We begin with a 66-residue minibinder resting its beta strands against a bacterial target, the UPF0301 protein A3H39_15625.

Here is the target: MEREKPQKVERGMFLVATPQLTDPNFRQTVVLICEHGSGGSLGLVVNRRTDQHITEVLPKATGLHEKAGFVYTGGPVQKSSLLILHRLGWEVPESRSIFDGVCLGGDLDFLEDAFPPDEGEGLVRVYMGYAGWAPGQLQVELSSGSWLVLPAQMKMVFARDPLQVWPTILRAQGGAYALYATMPPDPSLN

And here is the starting design: EKPLTSEEALEFLKEQAKEFEKRGYKAEILENEKGNMWLMVDGKPVIQVRKGKVYYSKSYEELVRQ

Here is the predicted structure of the unmutated complex.
């Protein structure tokens, strides 16, 4: 695997923050690109869990309460908006495939009852807000060395310990990136 | 086109369960309080019936392609 040839940005890629990226909204983040095209890009920060439980933000969606658990911060845009990622293994109505069985959105009633009672833990995550880039904006950030572009990994998107996501991905890249992995955790990541 | 009744859905799932059991799998039918039903095969949901409509999972597709 060649660390010096970053891959093209497209849906289903990670943007992995480098140490040059000091913006508090994105320091030490991993972003899953959910849309990318002529109109710009949309992504979800996957490694910033909040202390808010889903019962506080979707109190009526009782079928999701034990399946999703705590809410994640997806990015600084429209922080009151909720987005859902899942790996349910069903063709969920109104859901969009992102990569490798990971999907964005879907009919909420279906998501609540996609699995039998007491099953489905760890298959759904809920995000407040998202990251957005106007046309050309992401390309400028890439040129400045702010992001490493890698294929996304399902296990990282749904990792049990979000604080380990960024350093684990960087360590796997080796070289200078493995040194970045030894940096102290960013307090804003929790 | 027309939604299955609860009796038709259960009978359909029982027939599917028998077919998987003939192939050596363990099959189980589960139902929740809303009347949604699942056929589980070796612990994985393969078919779901909700509001009379049948849905198939990736696990179902993989099992039947063998």

Every structure and binding outcome we discuss is a computational prediction, with nothing measured.

The binder's W38 lies along a target loop, from A114 to P117, while its P45, Q48, Y55 and S57 gather around the target's W90. Nearby, binder residues K34, R50 and K51 form salt bridges with an acidic target helix carrying D109 and D113. Each trial alters the best design so far, which we call the template.

## Trial 1: Positions 38 and 40

The binder bearing W to D at position 38 and M to V at position 40 is predicted to stick to the target worse than the template. W38 had hydrogen-bonded to the backbone of target A114, and both original residues touched target P116. The variant cannot be placed reliably. Lost nonpolar surface is a plausible cause, but we cannot separate the replacements.

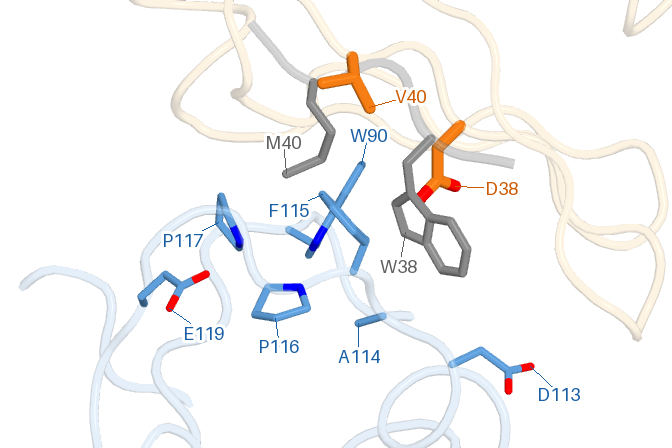
W to D at 38 and M to V at 40 near target A114 to P117, with old side chains gray, new ones orange and target residues blue. Here and below, any dashes link polar atoms that lie close in one sampled model; the text goes by what most predictions agree on, which may be fewer bonds.

## Trial 2: Position 45

Next comes P to F at position 45, and predicted binding declines. The proline, in the third strand, sat against the target's W90 and F115. We have no trustworthy arrangement for the variant, so we can only suspect that the larger ring fits poorly there.

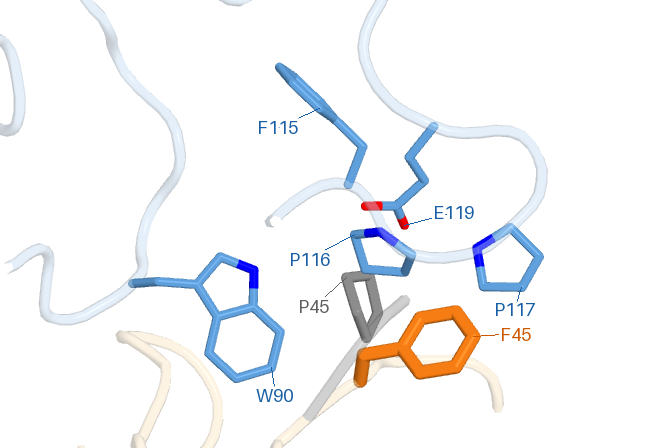
P to F at 45, beside target W90 and F115.

## Trial 3: Position 57

With S to Y at position 57, the binder is expected to underperform the template. This loop serine touched the target's W90. Where the tyrosine would settle is uncertain, and the contacts offer no explanation.

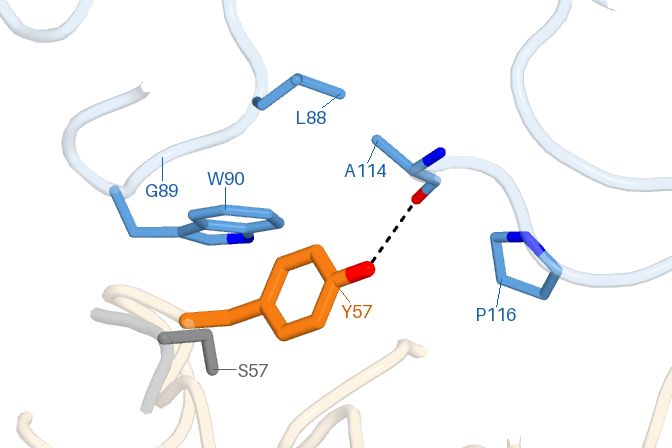
S to Y at 57, near target L88, G89 and W90.

## Trial 4: Positions 34 and 38

Carrying K to F at position 34 and W to M at position 38, the binder is predicted to hold about as well as the template. F34 still touches target D113 but cannot keep the salt bridge. M38 gives up much of the target loop and reaches target W90. Gains and losses may cancel, and we keep the starting design.

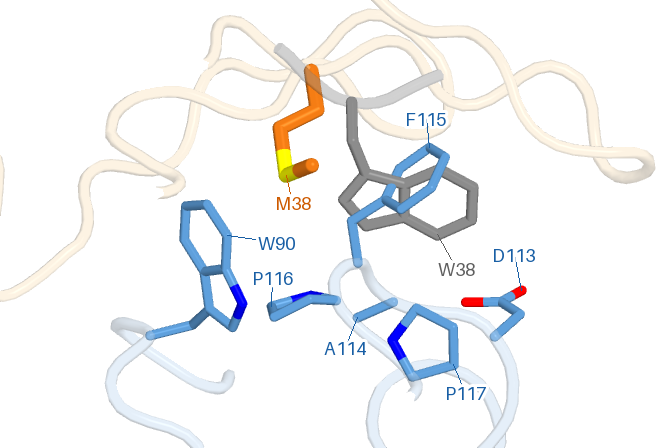
W to M at 38, with target W90 and D113 to P117.

## Trial 5: Positions 45 and 46

Now we have P to V at position 45 and V to T at position 46. The computed outcome is a decline. The proline leaned on target W90 and F115, whereas V46 only grazed W90. The new contacts are unclear. Both variants lacking P45 fare worse, suggesting that it matters, although the threonine could contribute here.

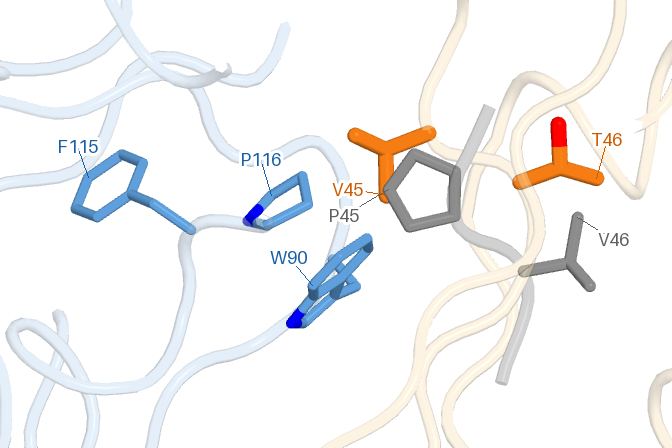
P to V at 45 and V to T at 46, near target W90, F115 and P116.

## Trial 6: Position 38

With W to F at position 38, the binder is predicted to outperform the template by a wide margin. Phenylalanine gives up the hydrogen bond to target A114 and the contact with P117, but stays against A114, F115 and P116 and adds W90. Elsewhere, the binder's N32 gains hydrogen bonds to the target backbone at D113 and F115, and its N36 does so at D113, while its K34 loses a salt bridge.

The smaller ring probably lets the strands seat more snugly. This design becomes the template.

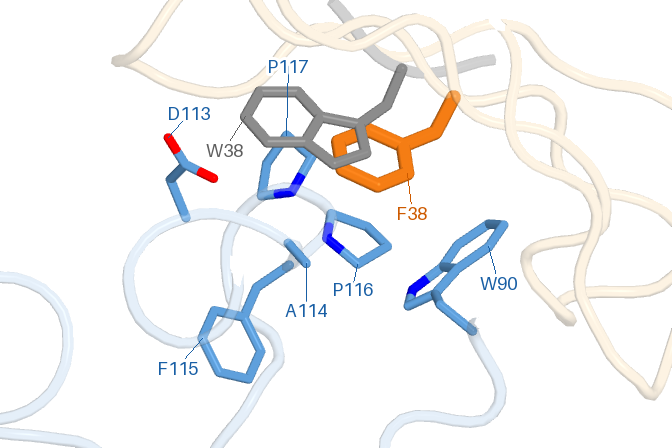
W to F at 38, among target W90, A114, F115 and P116.

## Trial 7: Position 55

The binder bearing Y to T at position 55 has a weaker predicted grip than the template. From the fourth strand, tyrosine spanned the target's W90 and F110. Threonine keeps only W90, presumably because it is too short to bridge those aromatic side chains.

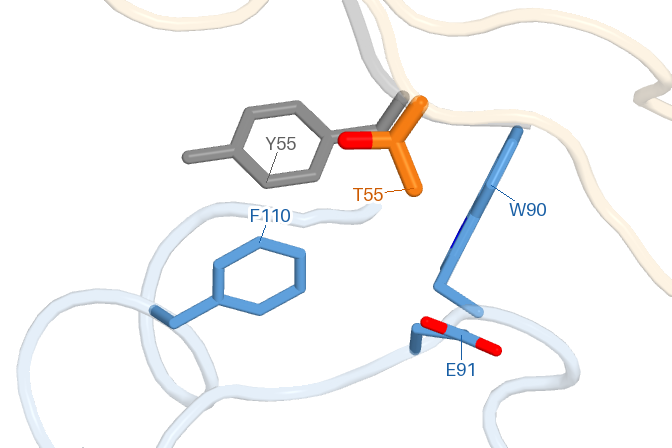
Y to T at 55, with target W90 and F110.

## Trial 8: Position 48

The replacement here is Q to M at position 48, and computed binding improves. Glutamine, in the third strand, touched target W90. Methionine keeps that contact and extends to target F110 and A114, while the binder's R50 settles against target D113. A flexible, nonpolar chain seems to suit this hydrophobic patch better than an amide does. We carry M48 forward alongside F38.

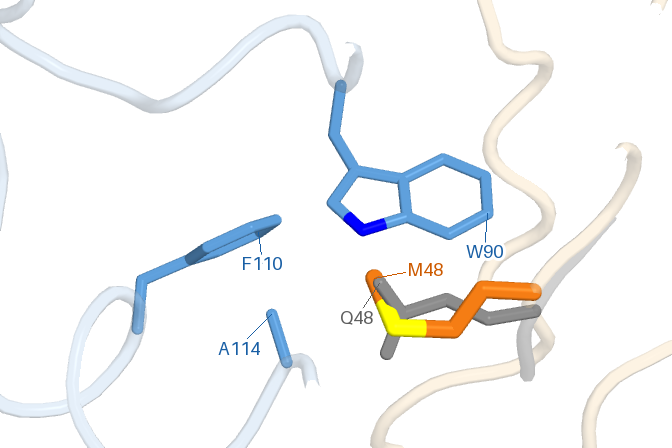
Q to M at 48, facing target W90, F110 and A114.

## Trial 9: Position 47

With I to V at position 47, the binder roughly matches the template in predicted binding. Either side chain only brushes target W90, so trimming a carbon probably changes little at the interface. We retain isoleucine.

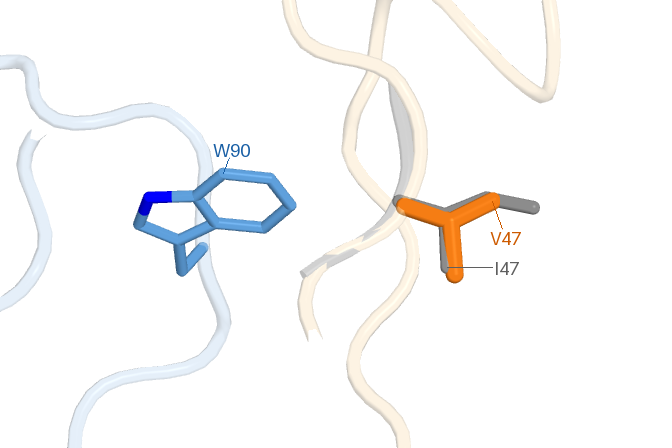
I to V at 47, with target W90.

## Trial 10: Position 50

The binder carrying R to N at position 50 is expected to stick far worse than the template. Arginine lay against target F110 and formed a salt bridge with D113. The short, neutral asparagine hardly reaches either. The binder also loses a hydrogen bond from N36 to target D113 and the contact of Y55 with target W90, though its K34 regains a salt bridge. Both length and charge appear useful at position 50.

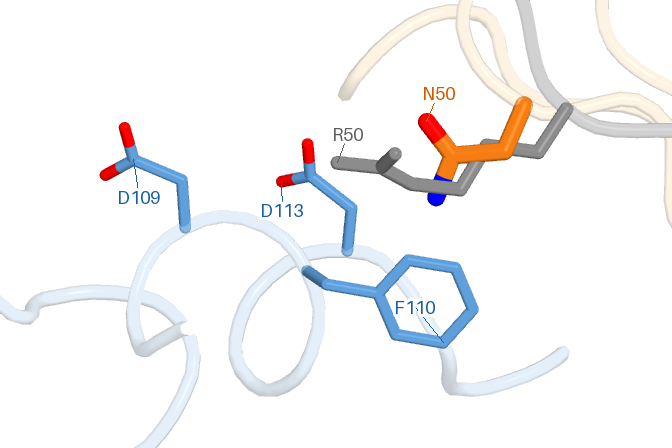
R to N at 50, opposite target D109, F110 and D113.

## Trial 11: Position 31

We move to E to H at position 31, which leaves predicted binding essentially unchanged. Both residues sit on the fringe, scarcely meeting target P117. The neighboring binder residue N32 loses its contact with that proline, apparently at little cost. The template stays.

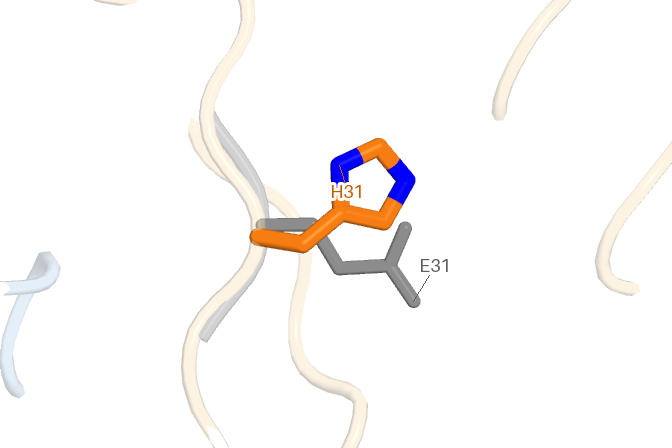
E to H at 31, with no target residue close enough to be drawn.

## Trial 12: Position 38

With F to D at position 38, the binder falls far below the template in computed binding. The ring had nestled among target W90, A114, F115 and P116. No dependable placement emerges for the variant, but aspartate would remove that packing and bring a charge to a nonpolar surface, where shedding water is likely to be costly.

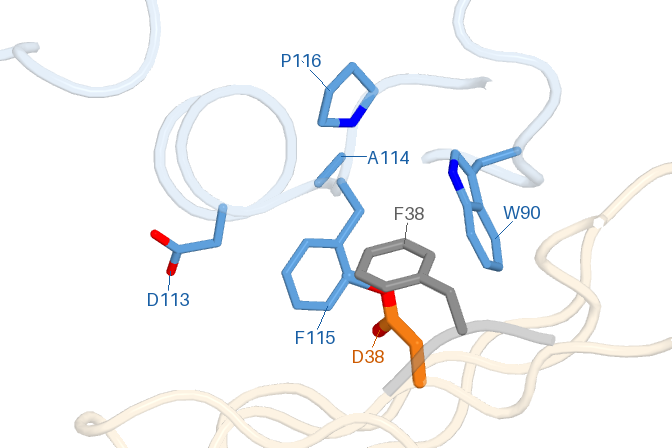
F to D at 38, near target W90 and D113 to P116.

## Trial 13: Position 56

The binder bearing Y to F at position 56 is predicted to stick about as well as the template. Both rings make only glancing contact with target G89 and W90, suggesting that the hydroxyl contributes little. The replacement is not kept.

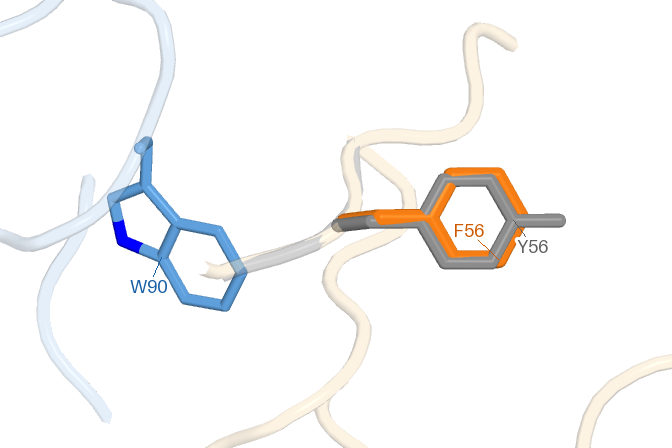
Y to F at 56, with target W90.

## Trial 14: Position 48

Now take M to I at position 48. The predicted outcome is a steep decline. Isoleucine still meets target W90 but loses F110 and A114. The binder's Y55 also comes away from W90, and its N36 loses a hydrogen bond to target D113. Isoleucine is hydrophobic too, so its shorter, branched shape is the likely problem.

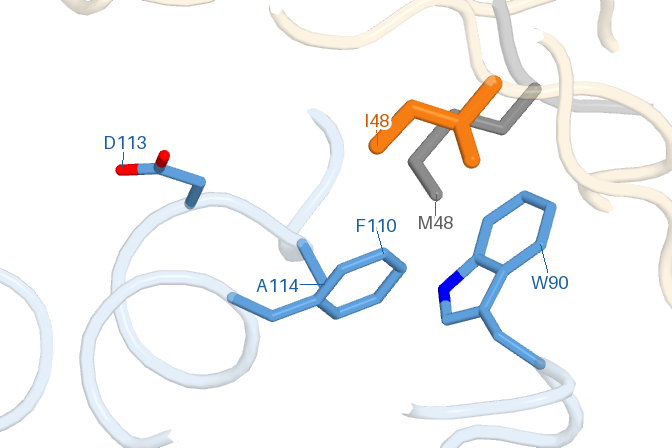
M to I at 48, with target W90, F110 and A114.

## Trial 15: Position 30

With L to F at position 30, the binder is expected to underperform the template. Either residue touches target P117 from the first strand. However, the binder's N32 loses both its contact with that proline and its hydrogen bond to the backbone of target F115. The bulkier ring may be disturbing a neighbor's fit.

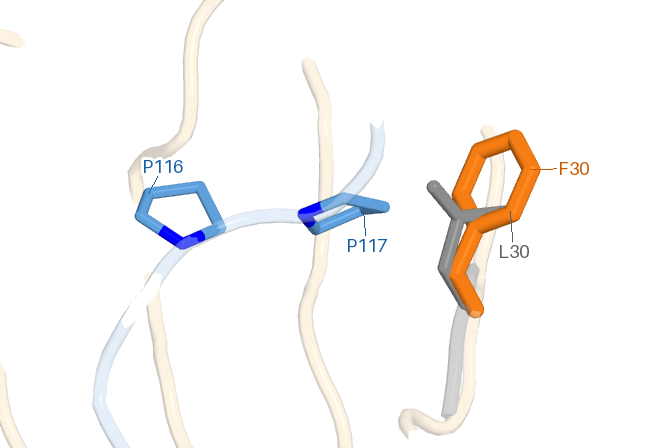
L to F at 30, beside target P116 and P117.

## Trial 16: Position 48

Carrying M to V at position 48, the binder is predicted to hold far more weakly than the template. Like isoleucine, valine keeps target W90, misses F110 and A114, and comes with the same losses at binder N36 and Y55. This strengthens our inference that the position needs reach as well as hydrophobicity.

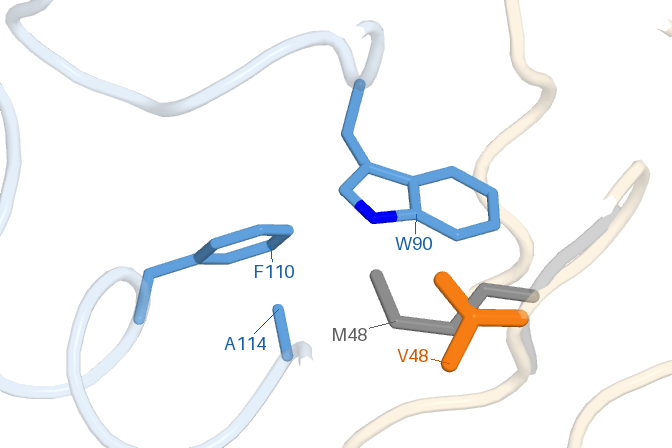
M to V at 48, with target W90, F110 and A114.

## Trial 17: Position 57

The replacement is S to R at position 57, and computed binding stays about level. Where serine touched only target W90, arginine adds contact with G89, a hydrogen bond to the L88 backbone and a salt bridge with E119. The extra contacts bring no evident benefit, perhaps because restraining a long, flexible chain has its own cost. We keep the template.

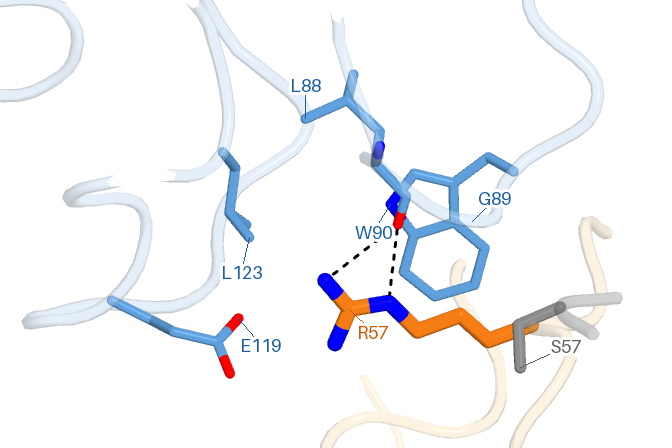
S to R at 57, with target L88, G89, W90 and E119.

## Trial 18: Positions 34 and 57

With K to R at position 34 and S to N at position 57, the binder is predicted to outperform the template. The loop lysine merely rested against target D113, whereas arginine forms salt bridges with D109, E112 and D113 and hydrogen-bonds to the E112 backbone. Asparagine keeps serine's contact with target W90, adds G89 and hydrogen-bonds to the L88 backbone. The binder's R50 and K51 also gain salt bridges with target D109.

Arginine's broad charged group plausibly suits this acidic cluster, but neither replacement is tested alone, so the credit belongs to the pair. We keep both.

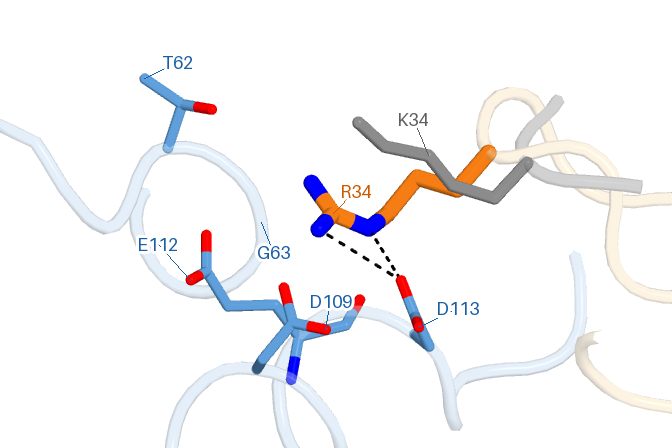
K to R at 34, facing target D109, E112 and D113.

## What the predictions favor

Our best design combines K to R at position 34, W to F at position 38, Q to M at position 48 and S to N at position 57. It is predicted to bind far better than the starting design, and its interface is modelled with confidence.

Here is its sequence: EKPLTSEEALEFLKEQAKEFEKRGYKAEILENERGNMFLMVDGKPVIMVRKGKVYYNKSYEELVRQ

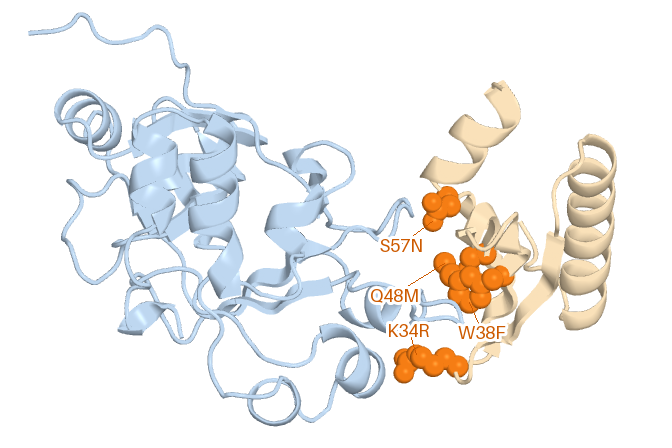
The whole final complex, with the target pale blue, the binder pale orange and side chains that differ from the start as orange spheres.

So what does this target want? The predictions favor a closely fitted hydrophobic center over its W90, F110 and the loop from A114 to P116. On the binder, that means a compact aromatic ring at 38 and a long, unbranched nonpolar chain at 48, supported by proline at 45 and tyrosine at 55.

Around that center, they favor long, positive side chains at binder positions 34 and 50, facing the acidic helix, and asparagines at 32, 36 and 57 that can hydrogen-bond to the target backbone. The evidence for 34 and 57 is joint, and that for 32 and 36 comes only from modelled contacts. Peripheral positions 31, 47 and 56 tolerate the replacements tried.

The predictions argue against aspartate at 38, short branched residues at 48, shorter side chains at 50 or 55, and aromatic bulk at 30, 45 or 57.